# Editing a minibinder against a NUDIX hydrolase

Our target is a NUDIX hydrolase from Deinococci: MAERDTPTPAPDAAGPVATDEVAGAGGVVFRPSGEVLLLGHREGSWVFPKGHVDPGESPLEAALREVAEEAGVRAHCPDETQRDETRYVNARGQARRITWFLLLTDDRAPALREALFPRGGFFTPEAAGAKLSFPEDRALLGRMLRRFEALRREAR

Our starting binder is: MPEFIEIVLDSGHAYRYLVAALDSDDDYGGRPAPPVEVPPGFDPEADLREKARRLGLSPAQVERALVVLDGARRFFAARDAEERAAAAR

The predicted pose of the binder on its target:
């Protein structure tokens, strides 16, 4: 907040603005127990379910659809304001921006159908933290867990 | 045990990528990493090639890692510009 860089007209003079981020959405899905859904990618990483936002689809609609498609889990969003964001670059050099929703499910296990994700399950936050391959995903888990716990306290 | 390659830019921004994902077109292979301090004259491509040599990456994997380096350069430049614009408001 306190950092003061002089604004310059040079950014306005640069050619086309190059924020070519591809929009995606995904879910951090909790069971009532507090266990969280992870998918094991065929390349060895453990990740949350996510995918592209289709034309005409809201990010929340995409998150719910991708959770159902990739993990076979039926979920719902108790509070759409419980969202977050991560940004990264894929192997093709394309920037991605993923909107993440806190989702809830009563399902006890995923029903995996995609070759991309041969493994998956619900794990305690501690086990999930150990499995997640990337520090940003672990940080996202921590933020969503705090939001989940707050929602549970409010519902009491 | 997954192997990672850490791609470091001359700005000190860093990007971590799963070696196994360098052969894949899917979106799960990499994430920004905490920034690092770099010396004056740091050469990101040379650093990446040396790390790749140590990990035994194939020529195809090296080519893909260089594509990721270039994309990461654009990604961080765009984020820095956005942050500067937001701070100026």
């Amino acid at each position: 907040m306190a950092e003061r860089d002089t604004p310059t007209p040079a950014p306005d003079a640069a050619g086309p603005v190059a924020t070519d981020e591809v929009a995606g959405a995904g879910g951090v899905v909790f069971r009532p127990s507090g266990e969280v859904l992870l998918l094991g990618h065929r390349e060895g990483s453990w990740v949350f379910p996510k995918g592209h936002v289709d034309p005409g689809e809201s990010p929340l609609e995409a998150a719910l659809r991708e959770v159902a498609e990739e993990a076979g889990v039926r979920a719902h969003c108790p509070d759409e304001t419980q969202r977050d964001e991560t940004r990264y670059v894929n192997a093709r050099g394309q920037a991605r921006r993923i909107t993440w929703f806190l989702l809830l499910t009563d399902d006890r296990a995923p029903a995996l159908r995609e070759a991309l994700f041969p493994r998956g399950g619900f794990f305690t936050p501690e086990a999930a933290g150990a499995k997640l391959s990337f520090p940003e995903d672990r940080a996202l888990l921590g933020r969503m867990l705090r939001r989940f716990e707050a929602l549970r306290r409010e519902a009491r | 045990m997954p192997e990672f390659i850490e791609i470091v830019l001359d700005s000190g921004h860093a990007y971590r990528y799963l070696v196994a994902a360098l052969d894949s077109d899917d979106d799960y292979g990499g994430r920004p990493a905490p920034p690092v301090e770099v010396p004056p004259g740091f050469d990101p491509e040379a650093d990446l090639r040396e790390k790749a040599r140590r990990l035994g990456l194939s020529p195809a994997q090296v080519e893909r890692a260089l594509v990721v380096l270039d994309g990461a350069r654009r990604f961080f430049a765009a984020r820095d510009a956005e942050e500067r614009a937001a701070a100026a408001r």

Every structure and binding effect here is a computed prediction, not a measurement.

## Alanine 88 to glycine

We begin by changing the binder's alanine 88 to glycine, in helix 3. This design is predicted to associate about as readily as the baseline, our best design so far. Neither residue keeps a contact with the target, so the methyl group probably contributes little. We carry forward only improvements, and the starting sequence stays.

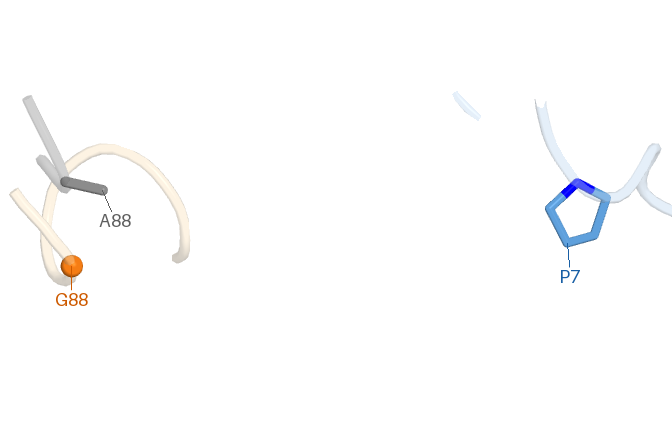
Alanine 88 to glycine is shown with target Pro7, with the old side chain in gray, the new in orange and the target in blue. Dashes in these pictures mark polar contacts in a single prediction; a bond that most other predictions lack is treated as absent in the text.

## Glycine 71 to arginine

In the same helix, glycine 71 to arginine seems to help predicted binding greatly. Glycine only grazes the target's Val89 and Gly93, whereas arginine lies against Gly93 and hydrogen-bonds to its backbone. That reach plausibly explains the gain, although neighbours shift too: binder Tyr17 moves its hydrogen bond from the target's Ala91 backbone to that of Val89, which binder Tyr15 releases. This becomes the baseline.

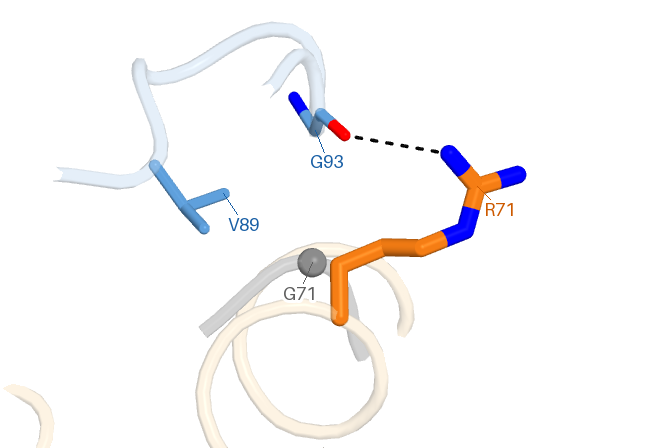
Glycine 71 to arginine is shown with target Val89 and Gly93.

## Arginine 31 to phenylalanine, arginine 64 to aspartate

With arginine 31 to phenylalanine and arginine 64 to aspartate, predicted affinity falls sharply. In the baseline, Arg31 on strand 3 rests against target Phe134 and forms a salt bridge with Asp137, while Arg64 on helix 3 hydrogen-bonds to the target's Ala91 backbone. Neither replacement offers the same polar chemistry, but the edited binder cannot be placed reliably, and we cannot divide the blame.

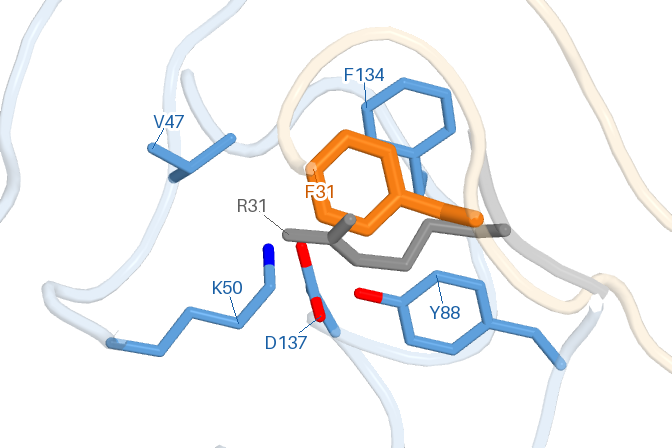
Arginine 31 to phenylalanine is shown with target Phe134 and Asp137.

## Leucine 18 to alanine

Now take leucine 18 to alanine, on strand 2. This design is expected to associate less readily than the baseline. Both side chains merely brush target Ser45, so direct contacts explain little. Nearby, binder Arg16 loses target Pro135, and the hydrogen bond to target Val89 returns from binder Tyr17 to Tyr15. Perhaps leucine helps position the strand.

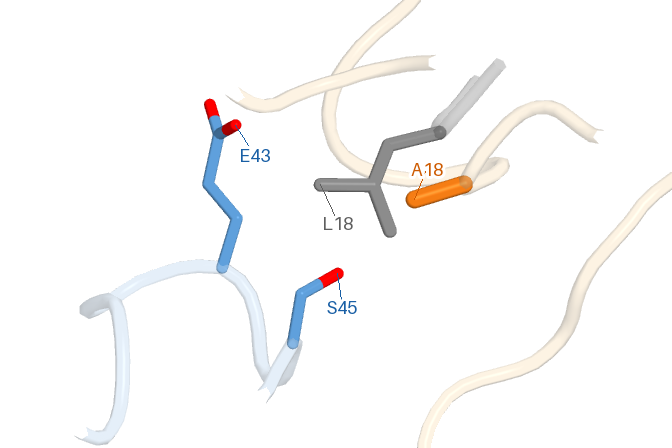
Leucine 18 to alanine is shown with target Glu43 and Ser45.

## Proline 34 to tyrosine, glutamate 82 to alanine

Pairing proline 34 to tyrosine with glutamate 82 to alanine seems to hurt modelled binding. The loop proline has no lasting target contact, and tyrosine only skims target Glu136. In helix 3, alanine escapes the like charge of target Asp12 but gives up a salt bridge to Arg87. The cost could lie in that bridge or in a looser loop.

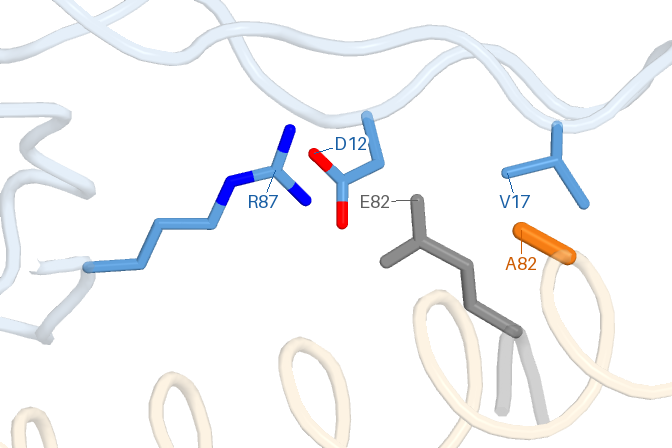
Glutamate 82 to alanine is shown with target Asp12, Val17 and Arg87.

## Proline 32 to phenylalanine

When we change proline 32 to phenylalanine, computed affinity drops steeply. This strand 3 proline nestles against the target's Thr86 and Tyr88. With phenylalanine we get no trustworthy arrangement of the complex, so we can only infer that the larger ring does not fit, or that proline's constrained backbone matters.

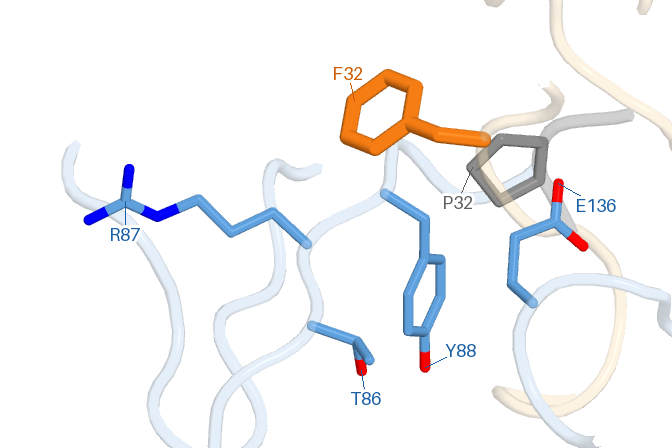
Proline 32 to phenylalanine is shown with target Thr86, Tyr88 and Glu136.

## Aspartate 26 to isoleucine

Next is aspartate 26 to isoleucine, in a binder loop. The design is predicted to associate far less readily than the baseline. Aspartate hydrogen-bonds to target His41, despite the negative Glu43 close by. Isoleucine touches both but cannot make that bond. Its neighbours suffer too: binder Asp27 loses its hydrogen bond to target Tyr88, and binder Tyr28 loses target Leu116. The aspartate may steady the whole loop.

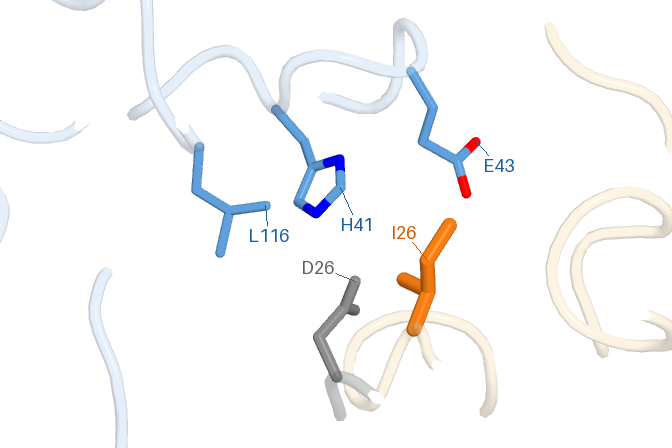
Aspartate 26 to isoleucine is shown with target His41, Glu43 and Leu116.

## Arginine 16 to histidine, phenylalanine 75 to tyrosine

Together, arginine 16 to histidine and phenylalanine 75 to tyrosine appear to hurt predicted binding. On strand 2, histidine keeps target Phe134, loses Pro135 and hydrogen-bonds to Glu136. On helix 3, tyrosine adds hydrogen bonds to target Glu21 and Arg87 but loses Tyr88. Polar groups must shed water to pair up, so the new bonds may not repay the lost packing.

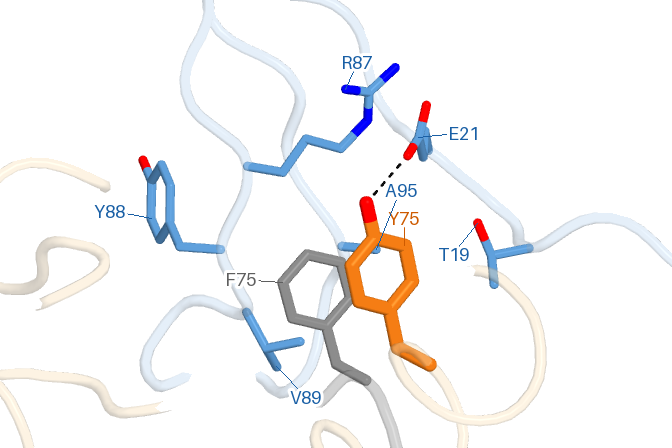
Phenylalanine 75 to tyrosine is shown with target Glu21, Arg87, Tyr88, Val89 and Ala95.

## Aspartate 10 to serine, alanine 85 to arginine

With aspartate 10 to serine in a loop and alanine 85 to arginine in helix 3, predicted affinity goes up. Neither position holds a stable target contact before or after, so the contacts offer no explanation. Both edits make the binder's charge more positive, which might matter at a distance. We take both into the baseline without knowing which helps.

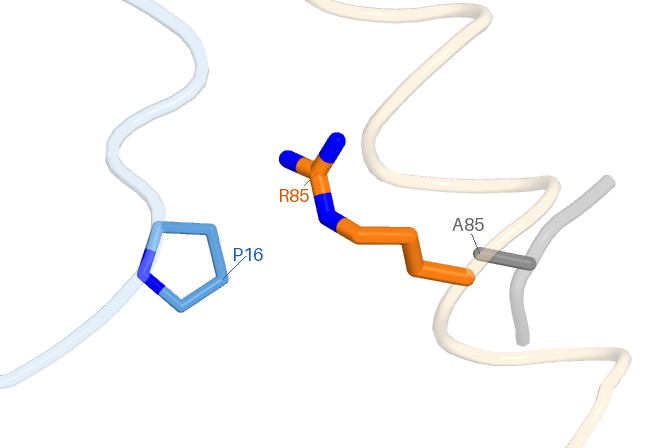
Alanine 85 to arginine is shown with target Pro16.

## Arginine 31 to methionine, glutamate 82 to glutamine

The design with arginine 31 to methionine and glutamate 82 to glutamine is expected to associate far less readily than the baseline. Methionine lies against target Phe134 and Glu136 but cannot form the Asp137 salt bridge, and binder Asp27 also loses its bridge to target Lys50. Position 82 trades faint contacts with target Ala18 and Arg87 for faint ones with Gly15 and Pro16. Losing arginine is the likelier cause, though it is not isolated here.

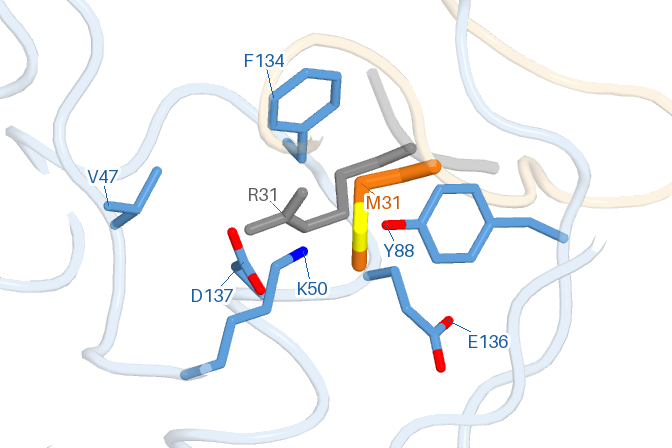
Arginine 31 to methionine is shown with target Lys50, Phe134, Glu136 and Asp137.

## Valine 68 to leucine

Back in helix 3, valine 68 to leucine seems to hurt computed binding badly. Both residues sit against target Ala91, but farther along the helix, binder Ala72 and Arg79 lose their packing with target Val89 and Arg87, respectively. The longer side chain may nudge the helix away from the surface.

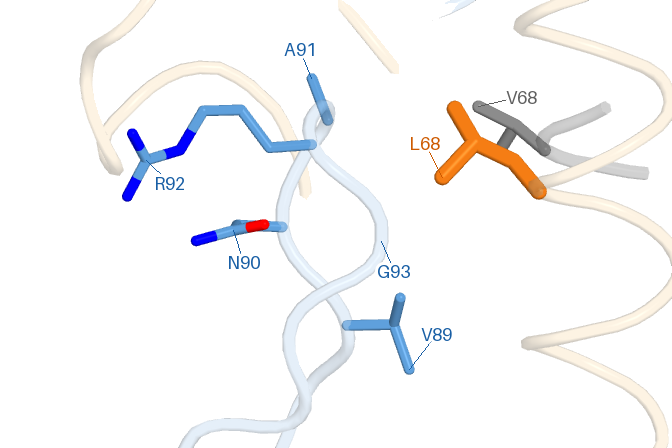
Valine 68 to leucine is shown with target Val89, Ala91 and Arg92.

## Aspartate 27 to glutamate, tyrosine 28 to phenylalanine

Under aspartate 27 to glutamate and tyrosine 28 to phenylalanine, modelled affinity plunges. In the baseline loop, Asp27 forms salt bridges with target Lys50 and Arg96 and hydrogen bonds with Tyr88 and Asn90. Binder Tyr28 tucks among target residues including Val47, Leu116 and Phe117, hydrogen-bonding to Glu70 and the Lys50 backbone. A longer acid or a missing hydroxyl could upset this network, but the new complex is too uncertain to tell us which.

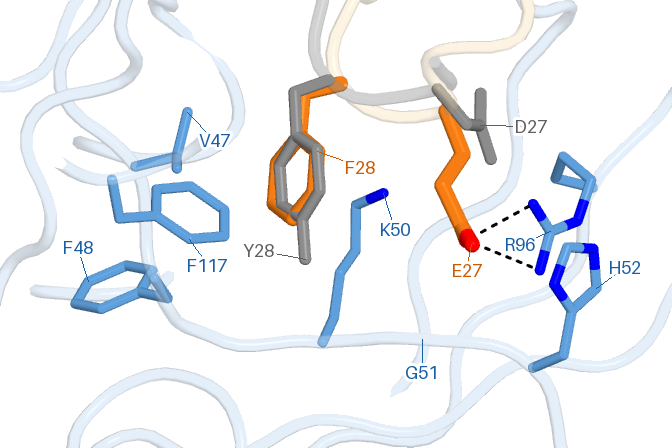
Aspartate 27 to glutamate and tyrosine 28 to phenylalanine are shown with target Val47, Lys50, Arg96 and Phe117.

## Leucine 18 to glutamate

We return to strand 2 with leucine 18 to glutamate. This design is predicted to associate far less readily than the baseline. Leucine's glancing contacts with target Ser45 and Phe134 give way to hydrogen bonds with Ser45. However, binder Arg31 loses packing with target Asp137, as does binder Pro32 with target Thr86. As the alanine design also suggests, leucine may work by supporting its surroundings.

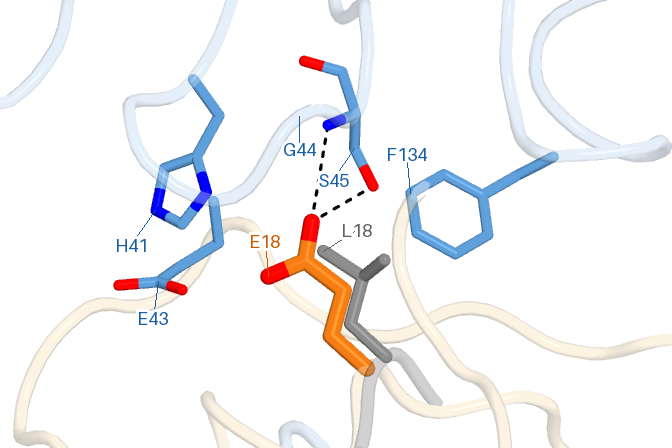
Leucine 18 to glutamate is shown with target Glu43, Ser45 and Phe134.

## Tyrosine 15 to glutamine

On the same strand, tyrosine 15 to glutamine seems to help predicted binding. Tyrosine leans on target Tyr88. Glutamine keeps that contact, reaches Val89 and hydrogen-bonds to its backbone, so a slimmer, flexible amide may suit this target strand. Some contacts go, including hydrogen bonds from binder Asp25 to target Arg92 and from binder Asp27 to target Tyr88. This design becomes the baseline.

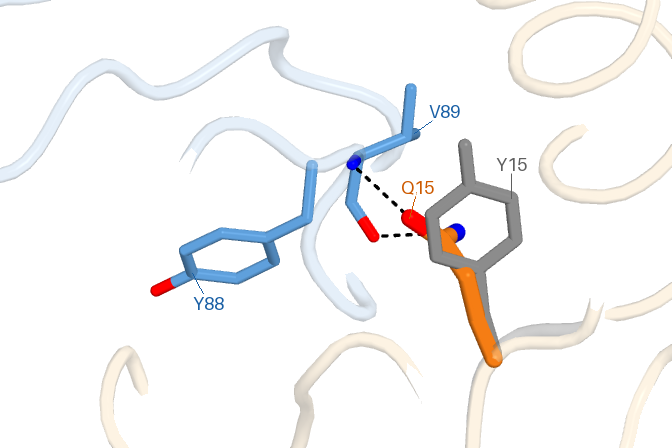
Tyrosine 15 to glutamine is shown with target Tyr88 and Val89.

## Aspartate 27 to tyrosine

With aspartate 27 to tyrosine, expected affinity goes down. The loop residue gives up its salt bridges to target Lys50 and Arg96 and its hydrogen bond to Asn90, leaving only a light touch on Arg92. A bulky, neutral ring is probably a poor match for this positively charged site.

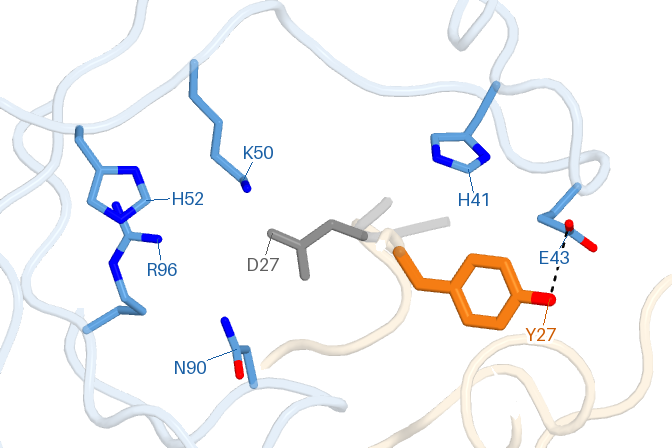
Aspartate 27 to tyrosine is shown with target Lys50, Asn90 and Arg96.

## Aspartate 27 to arginine, arginine 31 to glutamate

Now consider aspartate 27 to arginine with arginine 31 to glutamate. The design is computed to associate far less readily than the baseline. Binder Arg27 hydrogen-bonds to target His52 but forfeits the old salt bridges and sits near the target's positive Arg92. Binder Glu31 pairs with target Lys50 but faces the negative Asp137. Each reversal thus meets a like charge, which probably adds to the cost of the lost bridges.

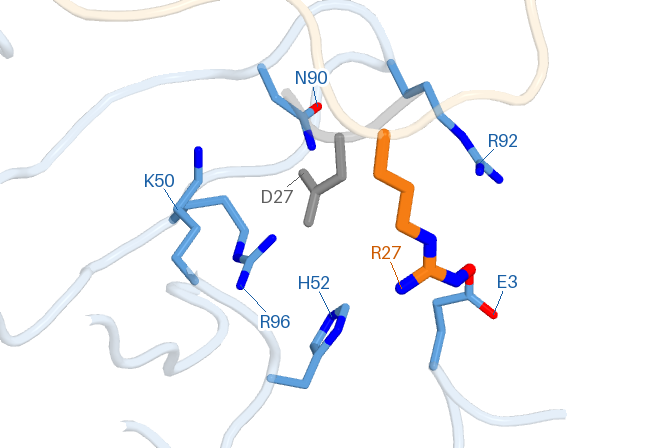
Aspartate 27 to arginine is shown with target Lys50, His52, Arg92 and Arg96.

## Aspartate 26 to histidine, valine 68 to threonine

Combining aspartate 26 to histidine with valine 68 to threonine appears to hurt modelled binding severely. Histidine loses the hydrogen bond to target His41 and only grazes that residue and Arg92. Threonine replaces valine's packing against target Ala91 with a hydrogen bond to its backbone, while binder Arg64 loses its own bond there. Either edit could be responsible, since both positions are sensitive when edited alone.

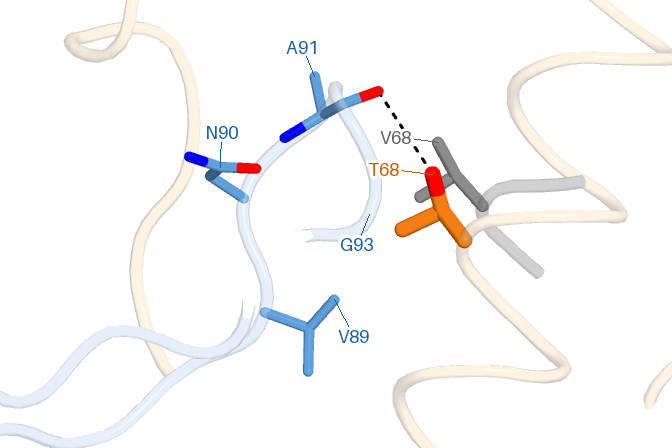
Valine 68 to threonine is shown with target Val89, Asn90, Ala91 and Gly93.

## What this target wants from a binder

Our best design carries glycine 71 to arginine, aspartate 10 to serine, alanine 85 to arginine and tyrosine 15 to glutamine. It is predicted to bind far better than the start, with a confidently modelled interface.

Its sequence is: MPEFIEIVLSSGHAQRYLVAALDSDDDYGGRPAPPVEVPPGFDPEADLREKARRLGLSPAQVERALVVLDRARRFFAARDAEERRAAAR

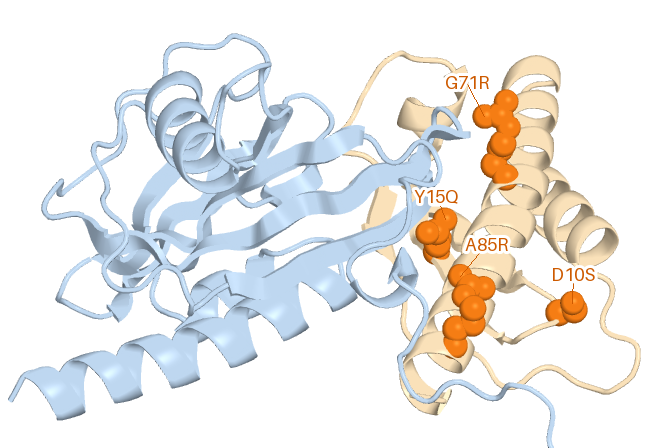
The final complex is shown with the target in pale blue, the binder in pale orange and the side chains that differ from the start as orange spheres.

The predictions favor closely matched polar chemistry in the binder's loop and strand 3. Asp26 hydrogen-bonds to target His41, Asp27 offers a short acid to target Lys50 and Arg96, and Tyr28 combines aromatic packing with a hydrogen bond to target Glu70. Binder Arg31 brings a positive charge to target Asp137, and the compact Pro32 fits against target Thr86 and Tyr88. Our evidence for Tyr28 and Arg31 comes only from paired edits.

Along the target's stretch from Arg87 to Ala95, the predictions favor binder side chains that reach its backbone: glutamine at 15 for target Val89, and arginine at 71 for target Gly93. They also favor a small, nonpolar valine at 68 and, less certainly, phenylalanine at 75. Elsewhere in the binder, Leu18 is preferred despite scant target contact, as is the pair Ser10 and Arg85.

What should we avoid? The predictions argue against removing or reversing the charges at binder positions 26, 27 and 31, adding bulk at 32 or 68, and trading established packing for extra hydrogen bonds.